The surface our binder covers belongs to a NUDIX hydrolase from Actinomycetes. It combines strands rich in small residues, a few side chains from a helix, and loops with both aromatic and charged groups. The binder is a nanobody, and both chains are numbered sequentially, with no antibody numbering scheme. Nothing here is measured in a lab: every structure and every outcome is a computed prediction.

Target sequence: MDLLPFDEYVRSLNRKRMSAGVLFRDEADRVLFVEPSYKPHWDIPGGACEEGEPPWRTAAREVTEEVGIDRPLGNLLVIDYIPDDSRMPEGMAYVFDGGQVTEAEIKALTITDPEILSVELLPLDTAALRLKPILARRIAVALDAARAGELLICEDGRRVAQ

Starting nanobody: EVQLVESGGGVVQPGGSLRLSCAASGFTLSEFDVSWVRQAPGKGPEWVSSIEVDDGELLYADSVKGRFTISRDNSKNTLYLQMNSLRPEDTALYYCAKEGPGSIRALDYSSQGTLVTVSS

Predicted structure:
Amino acid sequence: MDLLPFDEYVRSLNRKRMSAGVLFRDEADRVLFVEPSYKPHWDIPGGACEEGEPPWRTAAREVTEEVGIDRPLGNLLVIDYIPDDSRMPEGMAYVFDGGQVTEAEIKALTITDPEILSVELLPLDTAALRLKPILARRIAVALDAARAGELLICEDGRRVAQ
Amino acid sequence: EVQLVESGGGVVQPGGSLRLSCAASGFTLSEFDVSWVRQAPGKGPEWVSSIEVDDGELLYADSVKGRFTISRDNSKNTLYLQMNSLRPEDTALYYCAKEGPGSIRALDYSSQGTLVTVSS
Repeated sequence: MDLLPFDEYVRSLNRKRMSAGVLFRDEADRVLFVEPSYKPHWDIPGGACEEGEPPWRTAAREVTEEVGIDRPLGNLLVIDYIPDDSRMPEGMAYVFDGGQVTEAEIKALTITDPEILSVELLPLDTAALRLKPILARRIAVALDAARAGELLICEDGRRVAQ
Repeated sequence: EVQLVESGGGVVQPGGSLRLSCAASGFTLSEFDVSWVRQAPGKGPEWVSSIEVDDGELLYADSVKGRFTISRDNSKNTLYLQMNSLRPEDTALYYCAKEGPGSIRALDYSSQGTLVTVSS
């Protein structure tokens, strides 16, 4: 086994993409979704982590940018490992607890991000028709995590065995 | 390496037609949701049309339904957008894109796009 020079070793380390999203829900467990301008599928508030930006800062930044909510996030609910698919590198998705919102609060939002067409509180089973399947699975786990007061670990949107 | 190369843009009169092409390399188009996205000067990106991977469903933005047709030639690994009855508001830089795995706003963009200008 040959030891690499330190600079070569550092460059050889595997990397994973990271993204962070936020679960907001109302008293009826409807979830806050956003309608993006650039794709047909809906999503939760969130986005890709930028260079030097940890997931908790990404989550807070994206929420402010996309939906204009400026309040502390709660606990981490889900870590989801996303396998590579021969085109995109493997990744990690993080879902933070945004806590509860009301219909009135959502209706009062001013959306200034041109990438966001609309926001809506929807039951997950209603929204699932508009979501990528992995996201729908991840949100279902995040709702379970929020109800149980736990952090749950996933692979491909599915809970890993315990 | 994933690459997407757009072509077929140009200047046309209102009511005219263009066919955009997007040649993909480094991945198989039929294995992913693939889309056309456009961006007019000074505006945000706008989704135009997609082919869904799971059932091959063709989706269109309301602004282009009945005028644009998305298609795919798997033997050439190429995505197309046939644009008919073009209007000045269709003027934009057009990109093709594949959606990345997972959720939360992962969209794989071409860096260049192809410009469509609709003017008299």

In the starting model, the nanobody's first binding loop, CDR1, gathers around target Arg87, while its Asp33 and Glu99 pair with target Lys132. Framework residues Pro45 and Trp47 lie against the target loop from Ser37 to Pro40, and the third binding loop, CDR3, reaches toward the strands. Each design is built from the best one so far, the parent sequence, and compared with it.

Once Phe32Leu and Asp33Glu are in the sequence, predicted affinity is lower. In the parent sequence, Phe32 rests against target Asp85 and Arg87, and Asp33 forms a salt bridge with target Lys132. Leucine gives up the aromatic ring, and glutamate holds the same charge farther out. Either could disturb the fit, but the model finds no reliable pose to tell us which.

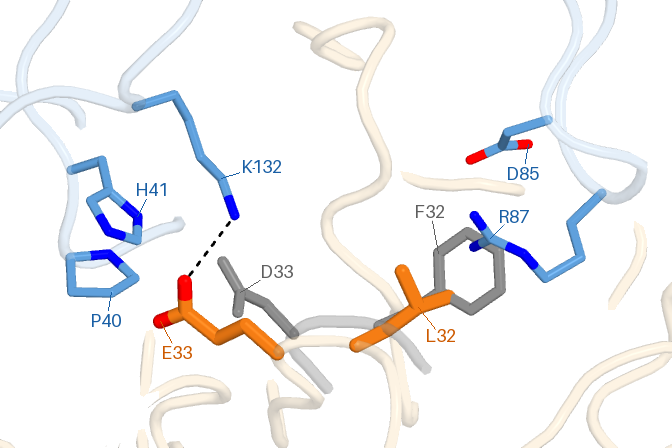
Phe32Leu and Asp33Glu near target Asp85, Arg87 and Lys132, with old side chains in gray, new ones in orange and target residues in blue. Only one of the repeated predictions is pictured each time, with dashes for its possible hydrogen bonds; the discussion ignores those that don't recur across predictions.

Introducing Glu52Leu and Gly102Leu lowers the binder's predicted affinity. Leucine cannot make the hydrogen bond from Glu52, in CDR2, to target His41. In CDR3, Gly102 only grazes target Ile82, Ile134 and Arg138, and a leucine there adds bulk while limiting backbone freedom. The new placement is too uncertain to separate these effects.

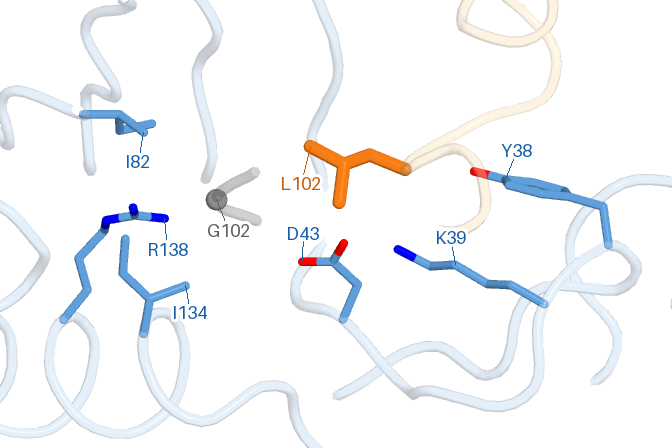
Gly102Leu laid onto the earlier design's pose, with target Ile82, Ile134 and Arg138.

Carrying Arg105Tyr, the nanobody is predicted to bind about as well as the parent sequence. This CDR3 arginine forms salt bridges with target Glu66 and Glu115 and a hydrogen bond to target Tyr38. In a shifted pose, tyrosine instead lies against target Ser19, Asp43, Gly46 and Gly47. It looks like an even trade of charge pairing for packing, and the substitution is not kept.

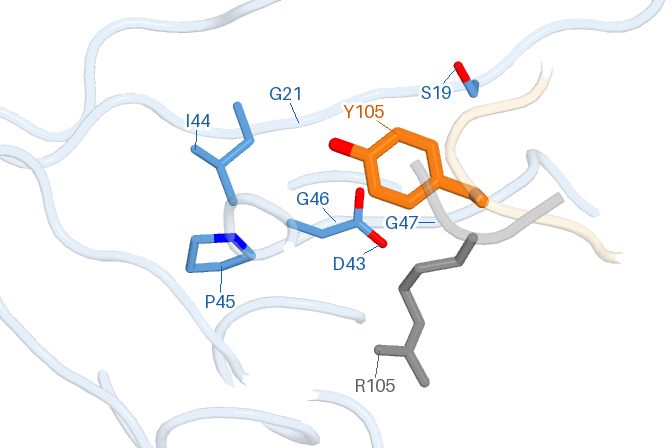
Arg105Tyr with target Ser19 and the stretch from Asp43 to Gly47.

Should Phe27Ser, Asp33Asn and Leu59His be made, recognition of the target is expected to deteriorate sharply. Serine removes a ring that leans on target Arg87, asparagine neutralizes a partner of target Lys132, and histidine puts a more polar group against target Pro40. All are plausible costs, though no dependable pose emerges to confirm any of them.

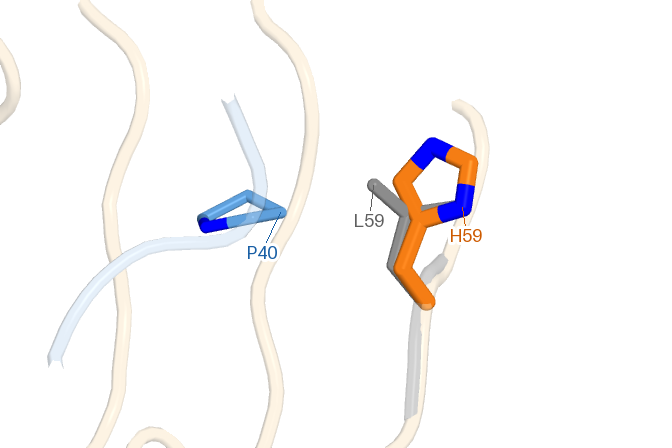
Leu59His laid onto the earlier design's pose, beside target Pro40.

Phe32Tyr and Ser103Leu together make what is likely a far poorer binder than the parent sequence. Tyrosine adds a hydroxyl to the ring beside target Asp85 and Arg87, while leucine removes the hydroxyl from a serine that hydrogen-bonds to target Arg138. The model cannot place this design with confidence, so the cause stays open.

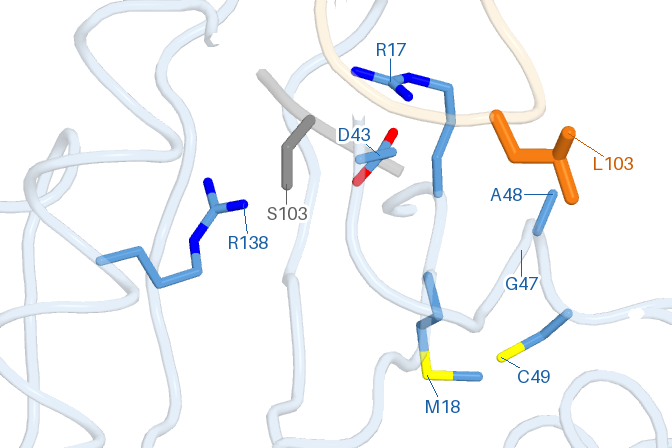
Ser103Leu laid onto the earlier design's pose, with target Arg17, Asp43 and Arg138.

Once Phe32Leu, Ile104Met and Leu107Tyr are in place, predicted affinity is higher. Leu32 meets target Met88 in place of Asp85 and Arg87. Where Ile104 touched target Gly46, the longer, unbranched methionine reaches Ser19 and Ala20 on a target strand. Tyr107 keeps the contact with target Tyr38 and adds its neighbor Lys39. The new packing seems to outweigh a lost salt bridge between binder Arg105 and target Glu115, though no single substitution can take the credit. All three enter the parent sequence.

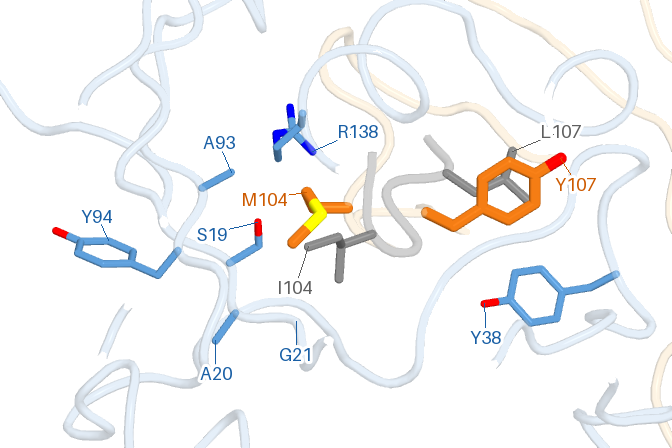
Ile104Met and Leu107Tyr with target Ser19, Ala20 and Tyr38.

Introducing Glu52Leu and Ser103Leu into this new parent sequence lowers its computed affinity. Both original residues now make only glancing contact, whereas Leu52 settles against target His41 and Leu103 against target Ser19. Elsewhere, however, binder Leu32 loses target Met88. Extra hydrophobic bulk on these polar residues may bring too little to pay for that disturbance.

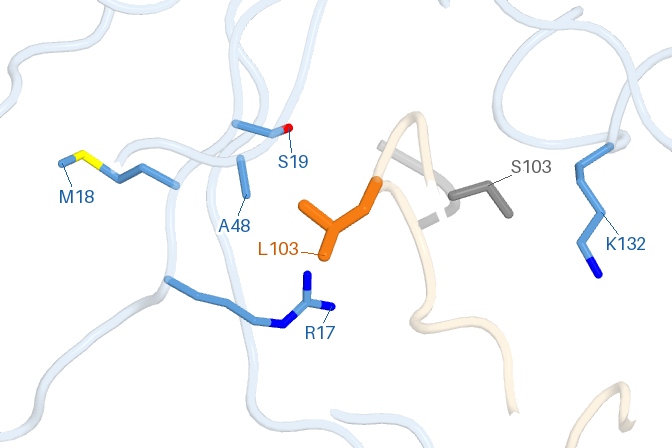
Ser103Leu with target Arg17, Met18 and Ser19.

Carrying Gly102Asp and Arg105Tyr, the nanobody is predicted to bind far better than the parent sequence. Asp102 retains glycine's backbone hydrogen bond to target Arg138 and adds a salt bridge with target Arg17 and packing against target Ile82. Arg105 had paired with target Asp43 and Glu66, but sat close to the positive charge of target Lys39. Tyr105 lies across target Ser19, Asp43, Gly46 and Gly47 and hydrogen-bonds to the backbone of target Ile44.

Arg105Tyr alone was about neutral in the starting nanobody, so the gain may come from Asp102, from the pairing, or from the tyrosine's altered surroundings. Both substitutions are carried forward.

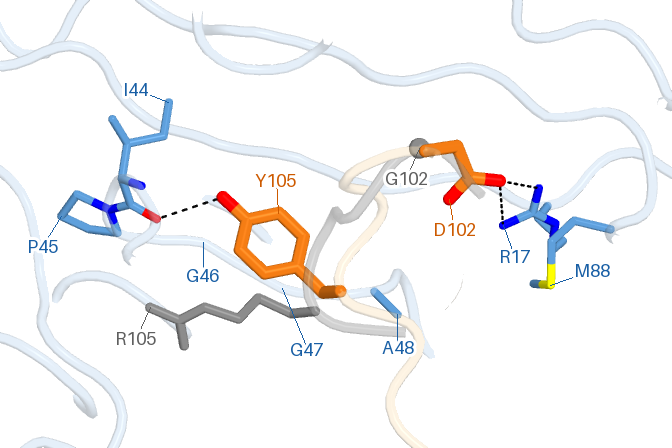
Gly102Asp and Arg105Tyr with target Arg17, Ile44, Gly46 and Gly47.

Should Tyr109Leu be made, recognition of the target is expected to improve. Tyr109, at the end of CDR3, touches target Tyr38, while leucine makes no lasting contact, so the local contacts do not explain the gain. A salt bridge does appear between binder Glu52 and target Lys132, which suggests an indirect effect on how the nanobody sits. Leu109 joins the parent sequence.

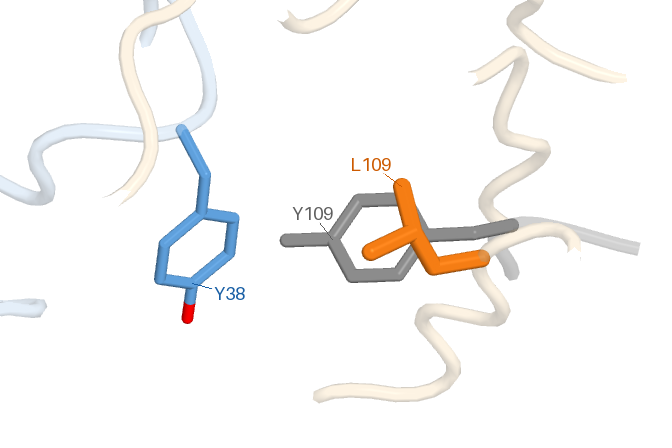
Tyr109Leu with target Tyr38.

Tyr105Ile gives what is likely a far poorer binder than the parent sequence. Isoleucine leaves the tyrosine's site over target Gly46 and Gly47 for target Arg17 and Met88, and has no hydroxyl to offer the backbone of target Ile44. The pose shifts, and binder Asp102 and Ser103 both lose their backbone hydrogen bonds to target Arg138. Glycines leave the target's backbone exposed, and a flat ring probably fits that surface much better than a branched aliphatic group.

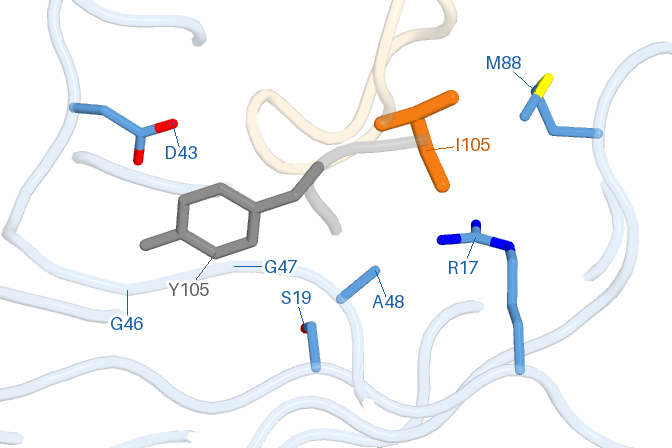
Tyr105Ile with target Arg17, Gly46, Gly47 and Met88.

Once Glu31Gln and Tyr105His are in the sequence, predicted affinity is much lower. Gln31 stays against target Arg87 and adds a backbone hydrogen bond to it. His105 still covers target Gly46 and Gly47 and hydrogen-bonds to target Asp43, but loses the target's Ser19, Ala48 and Ile44. The smaller ring may lack the necessary reach, although the charge removed at position 31 could also matter.

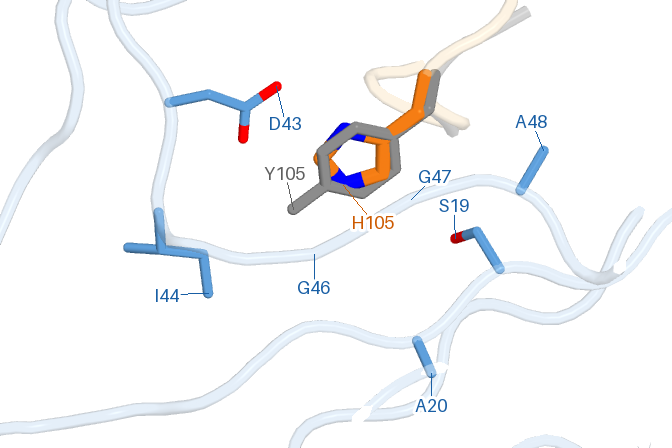
Tyr105His with target Ser19, Asp43, Ile44 and Gly47.

Introducing Ser103Ile and Ala106Tyr greatly lowers the binder's modelled affinity. Ser103 sits against target Leu135 with its backbone bonded to target Arg138, and Ala106 just brushes target Arg17 and Met88. Enlarging both might crowd CDR3 out of position, but without a trustworthy pose that remains a guess.

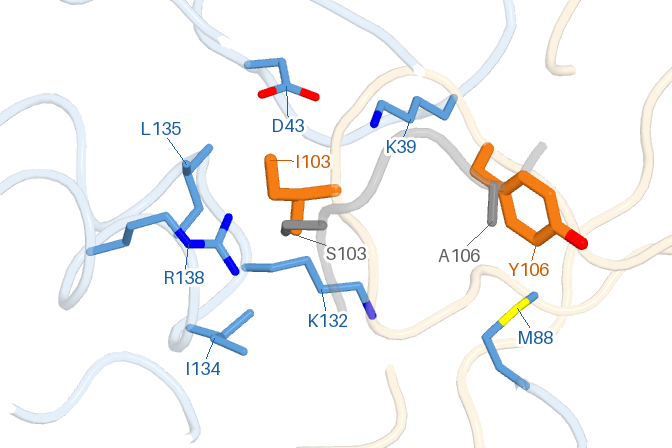
Ser103Ile and Ala106Tyr with target Met88, Leu135 and Arg138.

Carrying Ser50Ala, Pro101Tyr and Asp102Gln, the nanobody is predicted to bind far worse than the parent sequence. Position 50 only skims target Pro40 either way. Tyr101 trades proline's contact with target Arg87 for hydrogen bonds to target Asp85 and Asp156, and Gln102 reduces the salt bridge with target Arg17 to a hydrogen bond. The pose shifts, separating binder Leu32 from target Met88 and binder Glu52 from target Lys132. The new bonds may be poor compensation for proline's rigidity and aspartate's charge.

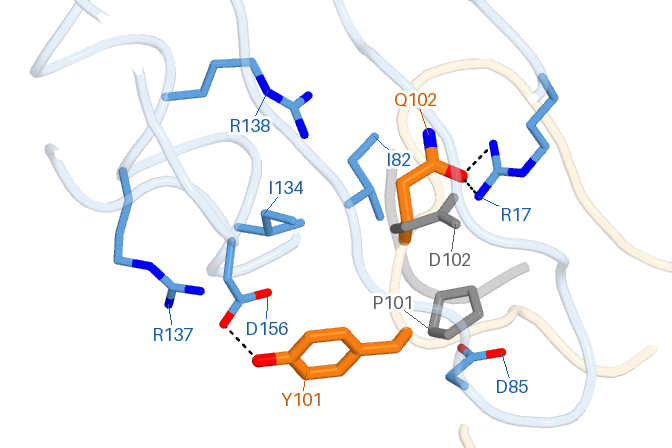
Pro101Tyr and Asp102Gln with target Arg17, Ile82, Asp85 and Asp156.

Should Glu31Leu, Ser103Gly and Tyr105Gly be made, recognition is expected to deteriorate greatly. Leu31 still meets target Arg87, and Gly103 keeps the backbone bond to target Arg138 while losing target Leu135. Of the tyrosine's broad footprint, Gly105 retains only a faint touch on target Ala48. That emptied site is a likely cost, and the added glycines may also loosen the loop.

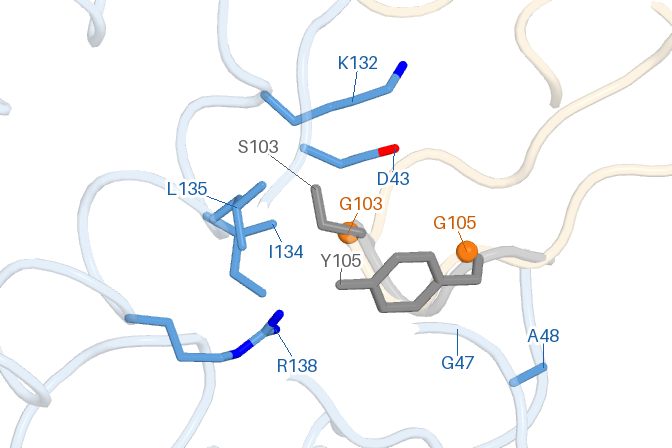
Ser103Gly and Tyr105Gly with target Gly47, Ala48, Leu135 and Arg138.

With Asp33Trp and Glu52Thr, the design is likely a far poorer binder than the parent sequence. Both original acids form salt bridges with target Lys132. Trp33 instead lies against target Tyr38, Lys39 and Pro40, and Thr52 finds no stable partner. Binder Pro45 and Leu59 also lose their packing on that target loop, so the tryptophan appears to displace existing contacts just as the charge pairing is given up.

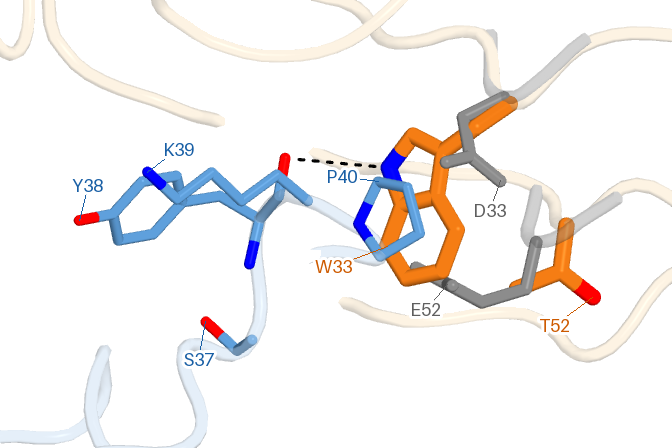
Asp33Trp and Glu52Thr with target Ser37 to Pro40, the old binder laid onto the new pose.

The best design overall is the one completed by Tyr109Leu, which also carries Phe32Leu, Gly102Asp, Ile104Met, Arg105Tyr and Leu107Tyr. Its interface is modelled with confidence, and it is predicted to bind far better than the starting nanobody.

Final nanobody: EVQLVESGGGVVQPGGSLRLSCAASGFTLSELDVSWVRQAPGKGPEWVSSIEVDDGELLYADSVKGRFTISRDNSKNTLYLQMNSLRPEDTALYYCAKEGPDSMYAYDLSSQGTLVTVSS

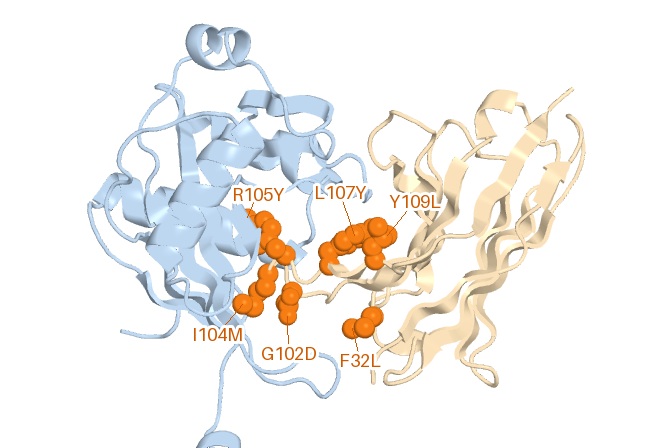
The whole final complex, with the target in pale blue, the binder in pale orange and side chains that differ from the start as orange spheres.

What the predictions favor against this target is a CDR3 that spreads over its strands. The clearest preference in the final setting is tyrosine at binder position 105, its ring covering target Gly46 and Gly47 and its hydroxyl reaching the backbone of target Ile44. Beside it, a flexible methionine at 104 fits among target Arg17 to Ser19, Ile82 and Gly91 to Ala93. An aspartate at 102 pairs with target Arg17, and a small serine at 103 rests on target Leu135, both bonding to target Arg138 through their backbones.

Around that core, the favored binder offers acids at 33 and 52 to target Lys132, at 54 to target Arg87 and at 99 to target Lys39. Its Pro45, Trp47 and Tyr107 hold the loop around target Tyr38, its Leu32 meets target Met88, and leucine is preferred to tyrosine at 109. Most of these preferences rest on modelled contacts or combined substitutions, so they are less certain individually. With that caution, the predictions argue against shrinking Tyr105, putting bulky hydrophobic residues at 103, or removing the acids that face the target's Arg17 and Lys132.